Side-chain replacements in a nanobody against Morchella tubulin-specific chaperone A

A lone tyrosine stands out in the helical, largely acidic site that this nanobody faces on tubulin-specific chaperone A from Morchella. All structures and binding effects described here come from computation rather than measurement.

Target: MLFRLTARSLLTPRAPPTRTLASTSFSGRNPVDIKVDEISEQYAIAKDELEIAVEETEKRSIYAADDRATVREELEKLENLYRDSVSTLPAEQGEEIRRRVEQRIREFRNAVQELNKADLED

Starting nanobody: QVQLVESGGGSVQAGGSLRLSCVASGDIDSIRALGWFRQAPGKEREGVAALRTRSGFTYYADSVKGRFTVSLDNAKNTVYLQMNSLKPEDTALYYCAAEPRGSSSSGWFGGYAYWGQGTQVTVSA

Predicted starting complex, target first:
């Protein structure tokens, strides 16, 4: 699920040498901004899959159930990334992350819950 | 606008392997999926394998599951089709194709708007 991110994002970031981002004097790289960027990237991935799953579900496509499952997987990655980001940093920084992304994540989670109602149409 | 150039086709004995490559250029960020299709003489073109560029999820035709693997190297803008355990019925002209973002979803093998010229794969018994 988060094996790519979990196995390396906490210790060996997204790019194999996240060390290419090693300079702390490279001004856009405070810890909050880094985590918000990572969360936003995963959000974009998850949103792309949600849009596909909504359309396939509306069309009653043979792919729809699998696409809905894919969205649930991407949401779980997003939730784990968000939770880990907030808990890994000092409380003030974690709260700043929450303020910047929590509403968007909550709205996305609600959209996925609404989409999943299609699984009950047997 | 997106251009796709395939390579890696050739002749191989049954049971052998080939890897096809497809280099994408142009407006790559506008592409939702990259796919491999094939057409044997006298048959309709069919989807073989596809990959969604942001999520990395893949889909395979039943006839190739377990034998073919599609993958993407984002640094090189290159999608690959690794074909193992090749059979004579895999003989076909193989095309790389791209599905743009922004159109309605048409399943894993629909909605492809950009196409390469194809690379021939021939599998001898």
């Amino acid at each position: 699920m988060l094996f790519r991110l979990t196995a390396r994002s906490l210790l060996t970031p997204r790019a194999p040498p996240t060390r290419t981002l090693a300079s702390t004097s490279f001004s856009g790289r405070n810890p909050v901004d880094i985590k918000v960027d990572e969360i936003s990237e995963q959000y974009a991935i998850a949103k792309d899959e949600l849009e596909i799953a909504v359309e396939e579900t509306e069309k009653r496509s043979i792919y729809a159930a699998d696409d809905r499952a894919t969205v649930r997987e991407e949401l779980e990655k997003l939730e784990n990334l968000y939770r880990d980001s907030v808990s890994t940093l000092p409380a003030e920084q974690g709260e700043e992350i929450r303020r910047r992304v929590e509403q968007r994540i909550r709205e996305f989670r609600n959209a996925v819950q609404e989409l999943n109602k299609a699984d009950l149409e047997d | 606008q997106v251009q796709l150039v395939e390579s890696g086709g050739g002749s191989v004995q049954a049971g052998g392997s080939l890897r096809l490559s497809c280099v994408a250029s142009g407006d790559i960020d506008s592409i939702r999926a990259l796919g491999w299709f094939r057409q044997a003489p006298g048959k309709e073109r069919e989807g073989v394998a596809a990959l969604r560029t942001r999520s990395g999820f893949t889909y395979y035709a039943d006839s190739v599951k377990g034998r073919f693997t599609v993958s993407l190297d984002n640094a090189k803008n290159t999608v690959y089709l690794q074909m193992n355990s090749l059979k004579p019925e895999d003989t076909a002209l193989y095309y790389c194709a791209a599905e743009p973002r922004g159109s309605s979803s048409s399943g894993w093998f629909g909605g492809y708007a950009y196409w390469g010229q194809g690379t021939q794969v021939t599998v001898s018994a």

Numbering is sequential along each chain, without an antibody scheme. Each variant is built on and compared with the reference, the best design so far. Replaced residues always belong to the binder.

(1) Ser105Tyr alters a CDR3 serine that lies against target Glu55, hydrogen-bonds to Glu56 and makes backbone hydrogen bonds with Glu55 and Lys59. With this replacement, predicted affinity is much lower. No reliable pose emerges, suggesting that the starting loop cannot readily accommodate the ring.

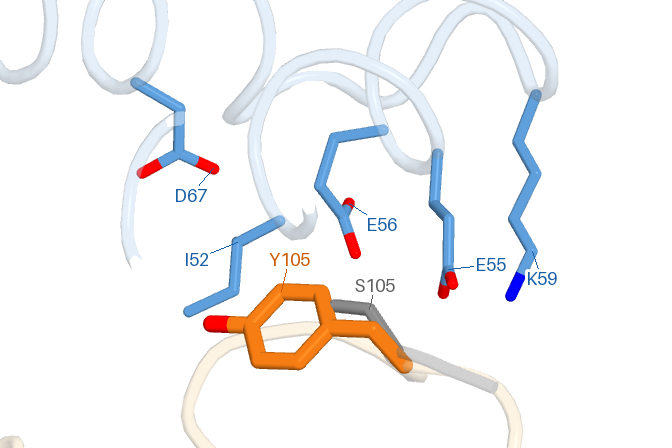
Ser105Tyr overlaid on the earlier pose near target Glu55, Glu56 and Lys59, with the old side chain gray, the new one orange and target residues blue. In every panel, a dashed line is a polar contact in that particular model; the text counts only contacts that most of the models share.

(2) Ser55Arg replaces a CDR2 serine that touches and hydrogen-bonds to target Glu49. The variant is predicted to underperform the reference badly. Its placement is uncertain; arginine suits the local charge but may be too long for this close contact.

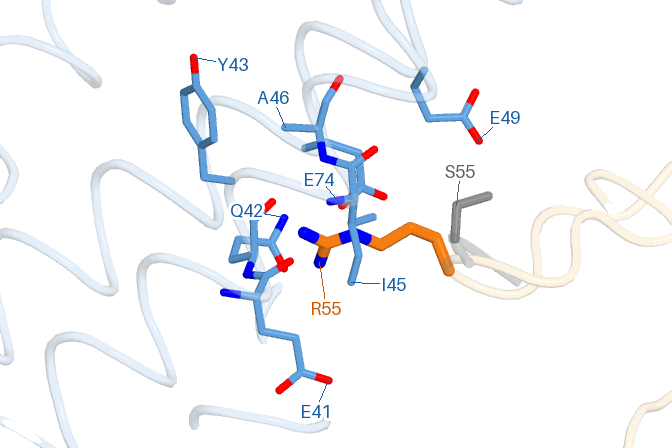
Ser55Arg overlaid on the earlier pose near target Ile45, Glu49 and Glu74.

(3) Arg54Ser, Ser103Tyr and Ser105His come together. Arg54 in CDR2 forms a salt bridge with target Asp48, Ser103 in CDR3 has no stable contact, and Ser105 meets Glu55, Glu56 and Lys59. The set sharply reduces modelled binding. No dependable complex results, and the lost charge cannot be separated from the added bulk.

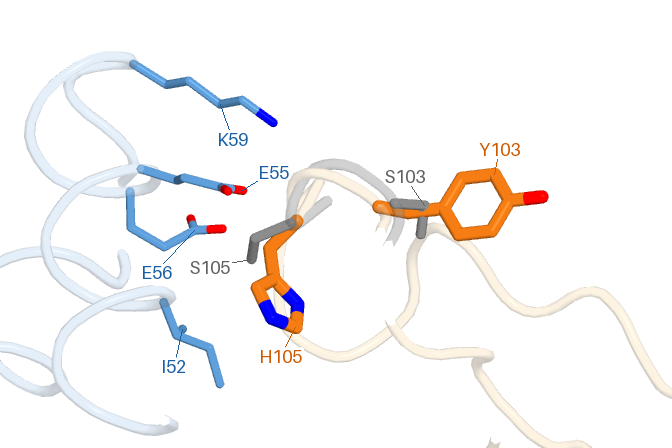
Ser105His and Ser103Tyr overlaid on the earlier pose near target Glu55, Glu56 and Lys59.

(4) Phe57Leu, Ser105Thr and Gly107Leu span two loops. Phe57 in CDR2 rests on target Thr70, Glu73 and Glu74, while Gly107 in CDR3 joins Ser105 in hydrogen-bonding to Glu56, through the backbone. Predicted binding suffers heavily. The pose is unresolved; crowding at the former glycine is one possible cause.

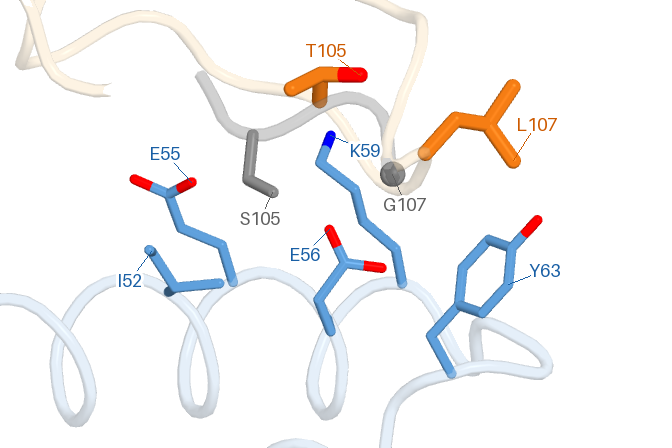
Ser105Thr and Gly107Leu near target Glu55, Glu56, Lys59 and Tyr63.

(5) Ser105Lys puts a positive charge where the serine meets target Glu55, Glu56 and Lys59. Computed affinity is far below that of the reference. The binder finds no convincing position, so opposite charge alone appears insufficient beside these glutamates.

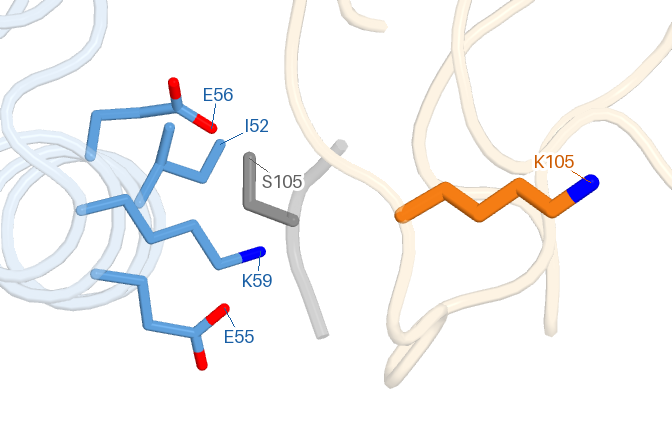
Ser105Lys overlaid on the earlier pose near target Glu55, Glu56 and Lys59.

(6) Tyr59Val removes the CDR2 ring that lies against target Tyr63. Once valine is present, expected affinity is much lower. No trustworthy pose remains, perhaps because a short, branched side chain cannot reproduce the contact between rings.

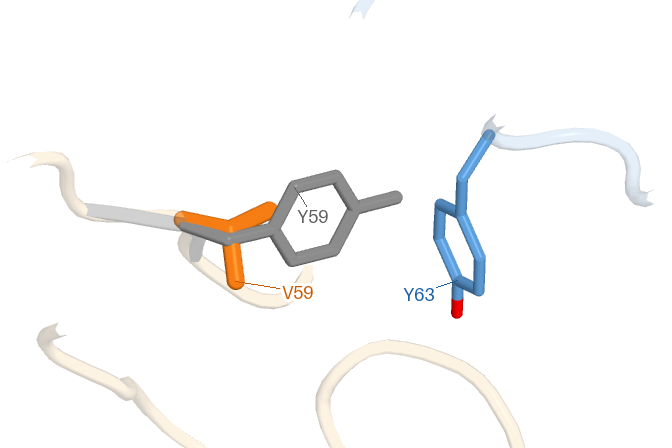
Tyr59Val overlaid on the earlier pose beside target Tyr63.

(7) Tyr59His, Ser105Tyr and Trp108Pro change both residues that contact target Tyr63, along with the serine at Glu55, Glu56 and Lys59. The variant is predicted to outperform the reference and takes its place. His59 and Pro108 both still meet Tyr63. Tyr105 keeps the backbone bonds and lies across target Ile52 and Glu56. Binder Arg32 loosens from Ile52, and Phe57 leaves Glu73 and Glu74. Because Ser105Tyr alone scores poorly, its value appears to depend on its partners; proline may reshape CDR3 to admit the ring.

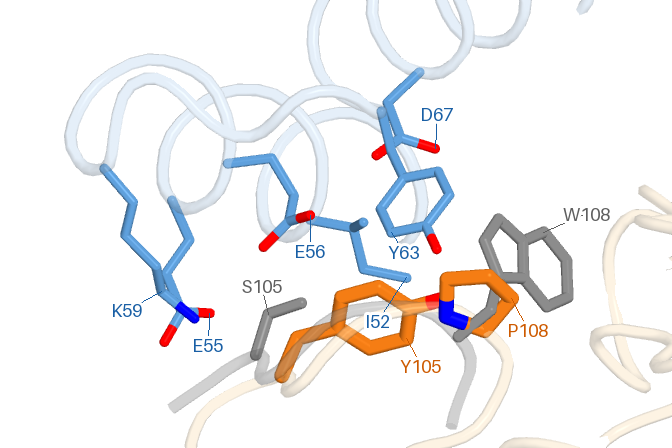
Ser105Tyr and Trp108Pro near target Ile52, Glu56 and Tyr63.

(8) Arg54Leu, Phe57His and Tyr105Gln alter the salt bridge to target Asp48, the contact with Thr70 and the ring over Ile52 and Glu56. They do essentially nothing to predicted binding, and the reference stands. Leu54 touches Asp48, His57 adds a hydrogen bond to Glu74, and Gln105 retains the backbone bonds while leaning on Glu55. Binder Arg32 returns to Ile52, and Ser104 switches its hydrogen bond from Glu55 to Lys59. Gains and losses may cancel.

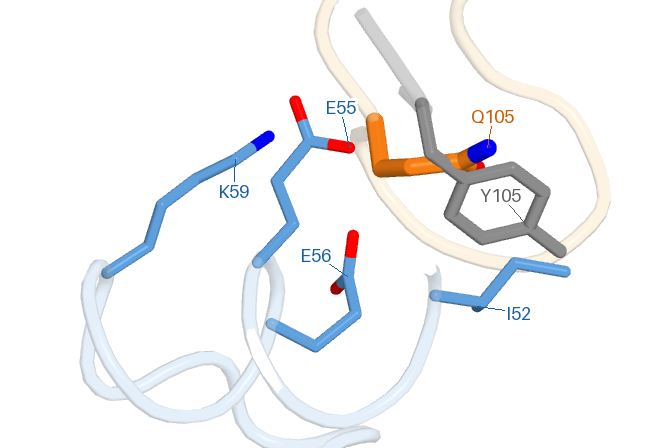
Tyr105Gln near target Ile52, Glu55, Glu56 and Lys59.

(9) Phe57Val, Tyr105Arg and Gly107Glu replace the ring on target Thr70, the ring over Ile52 and Glu56, and a glycine that now only grazes Glu56 and Tyr63. Modelled binding suffers severely. Val57 hardly reaches the target, and Arg105 keeps only the backbone bond with Glu55. Glu107 brings a like charge near Glu56, so repulsion may compound the lost packing.

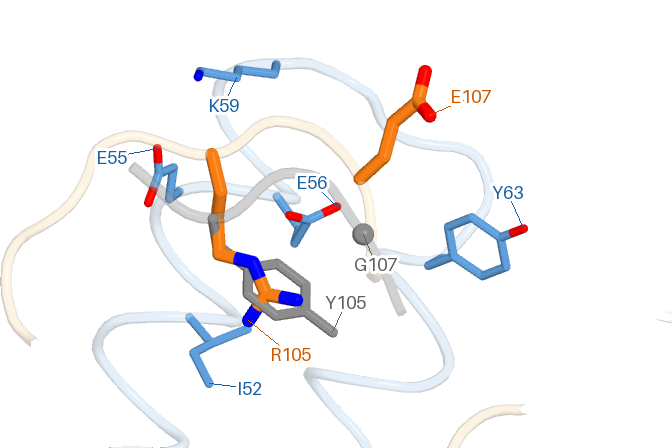
Tyr105Arg and Gly107Glu near target Ile52, Glu55 and Glu56.

(10) Arg32Trp changes a CDR1 arginine in marginal contact with target Ile52. Predicted affinity is far lower than the reference's, and the pose is uncertain. So faint a contact does not explain this, although a positive charge may help over an acidic surface.

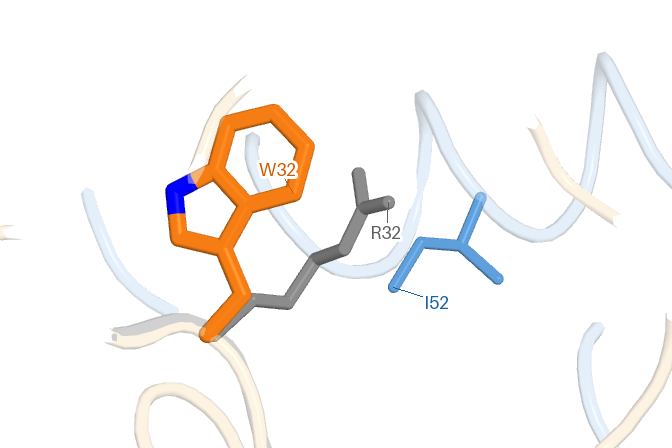
Arg32Trp overlaid on the earlier pose beside target Ile52.

(11) Phe57Pro replaces the CDR2 ring resting on target Thr70. With proline in place, predicted affinity is higher, and this variant becomes the reference. Pro57 meets the same threonine, so the contacts leave the gain unexplained. Proline may stiffen the loop in a favorable shape.

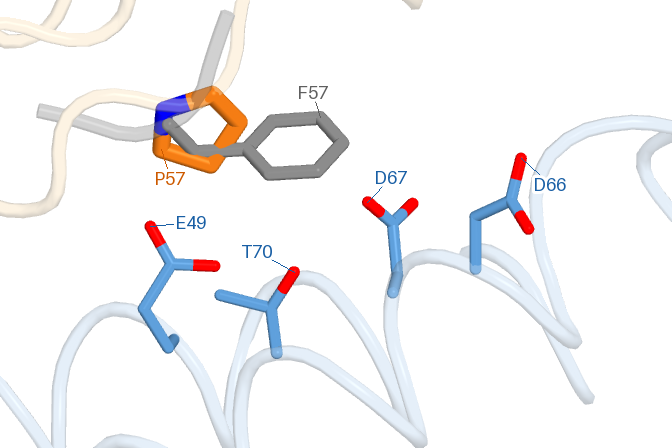
Phe57Pro near target Glu49, Asp67 and Thr70.

(12) Ile28Thr, Arg101Tyr and Ser106Asp alter a CDR1 residue without stable contacts, a CDR3 salt bridge to target Asp48, and a CDR3 serine that brushes Lys59. The variant is expected to perform like the reference and is not retained. Thr28 makes no lasting contact, Tyr101 lies against target Pro16 and Asp48, and Asp106 forms a salt bridge with Lys59. The new contacts may simply offset the lost bridge.

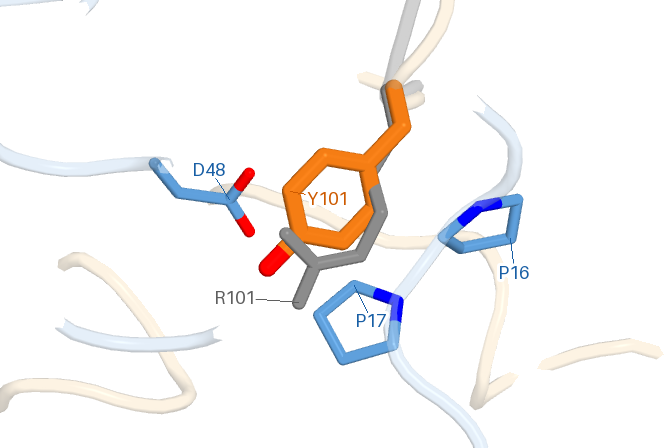
Arg101Tyr near target Pro16, Pro17 and Asp48, with the old binder overlaid on the new pose.

(13) Tyr105Phe and Ser106Phe remove the hydroxyl from the ring over target Ile52 and Glu56 and enlarge the serine near Lys59. The pair greatly reduces computed binding. No reliable pose is found; adjacent nonpolar rings may suit this charged patch poorly.

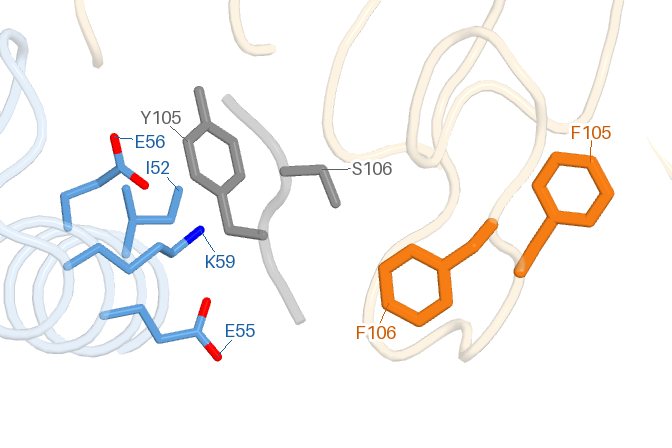
Tyr105Phe and Ser106Phe overlaid on the earlier pose near target Ile52, Glu56 and Lys59.

(14) Arg101Tyr and Ser104Gly change the arginine paired with target Asp48 and a CDR3 serine that skims Glu55. Predicted binding improves, making this the reference. Tyr101 rests on Asp48, while Gly104 remains peripheral. Binder Arg32 takes over from Arg54 in bridging to Asp48 and also contacts Ile52. This rearrangement or added loop freedom may help, but neither replacement is tested alone.

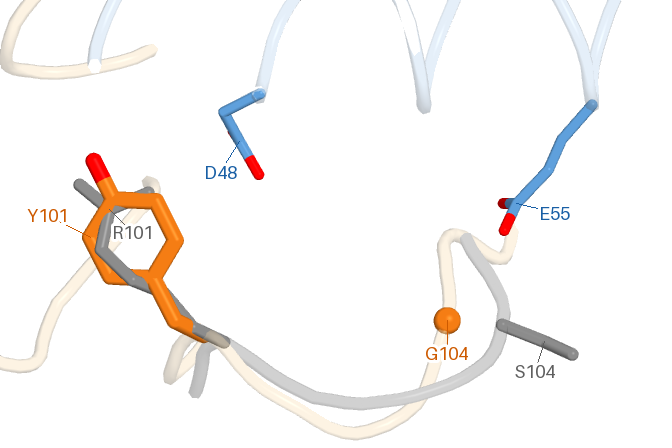
Arg101Tyr and Ser104Gly near target Asp48 and Glu55.

(15) Ile28Thr, Tyr105Ser and Pro108Phe alter the noncontacting CDR1 residue, the ring over target Ile52 and Glu56, and the proline on Tyr63. Expected affinity falls far below that of the reference. The pose shifts, although Ser105 recovers its original hydrogen bonds and touches Ile52, and Phe108 meets Tyr63. These contacts do not explain the drop, which is consistent with Tyr105 and Pro108 working together.

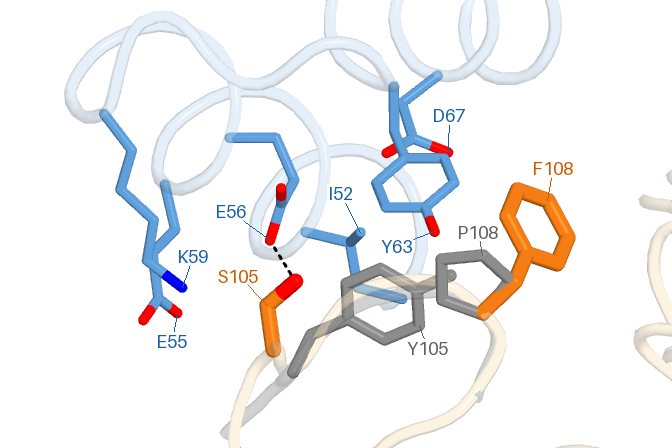
Tyr105Ser and Pro108Phe near target Ile52, Glu56 and Tyr63, with the old binder overlaid on the new pose.

(16) Arg32Phe and Tyr105Lys replace the arginine at target Asp48 and Ile52 and the tyrosine at Ile52 and Glu56. Predicted affinity is much lower, with no dependable pose. Losing a salt bridge and two contacts with Ile52 is a plausible cause.

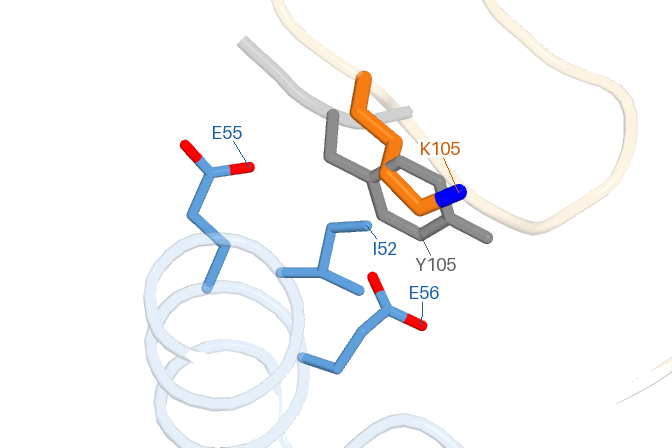
Tyr105Lys overlaid on the earlier pose near target Ile52, Glu55 and Glu56.

Variant 14 is the best overall, carrying Phe57Pro, Tyr59His, Arg101Tyr, Ser104Gly, Ser105Tyr and Trp108Pro. It has a confidently modelled interface and is predicted to bind far better than the starting nanobody.

Final nanobody: QVQLVESGGGSVQAGGSLRLSCVASGDIDSIRALGWFRQAPGKEREGVAALRTRSGPTHYADSVKGRFTVSLDNAKNTVYLQMNSLKPEDTALYYCAAEPYGSGYSGPFGGYAYWGQGTQVTVSA

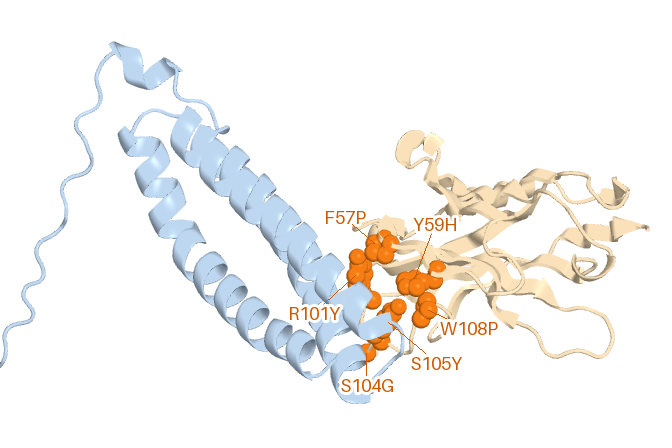
The final complex, with the target pale blue, the binder pale orange and side chains that differ from the start as orange spheres.

Against this target, the predictions favor binder arginines at 32 and 52, which reach Asp48 and the Glu49/Asp67 pair respectively while both contact Ile52. They favor a small hydrogen-bonding residue at 55 beside target Glu49, and proline at 57 on Thr70. Tyr105 covers target Ile52 and Glu56 with backbone bonds to Glu55 and Lys59, and is favored in company with His59 and Pro108 against Tyr63. Tyr101, on target Asp48, is favored together with Gly104.

The predictions disfavor aromatics at binder position 32, arginine at 55, valine at 59 and positive side chains at 105. Enlarging Gly107 or placing phenylalanines at 105 and 106 also fares poorly, though only combinations are tested. Despite the site's acidity, added positive charge is not enough: loop shape and fit appear to matter as much.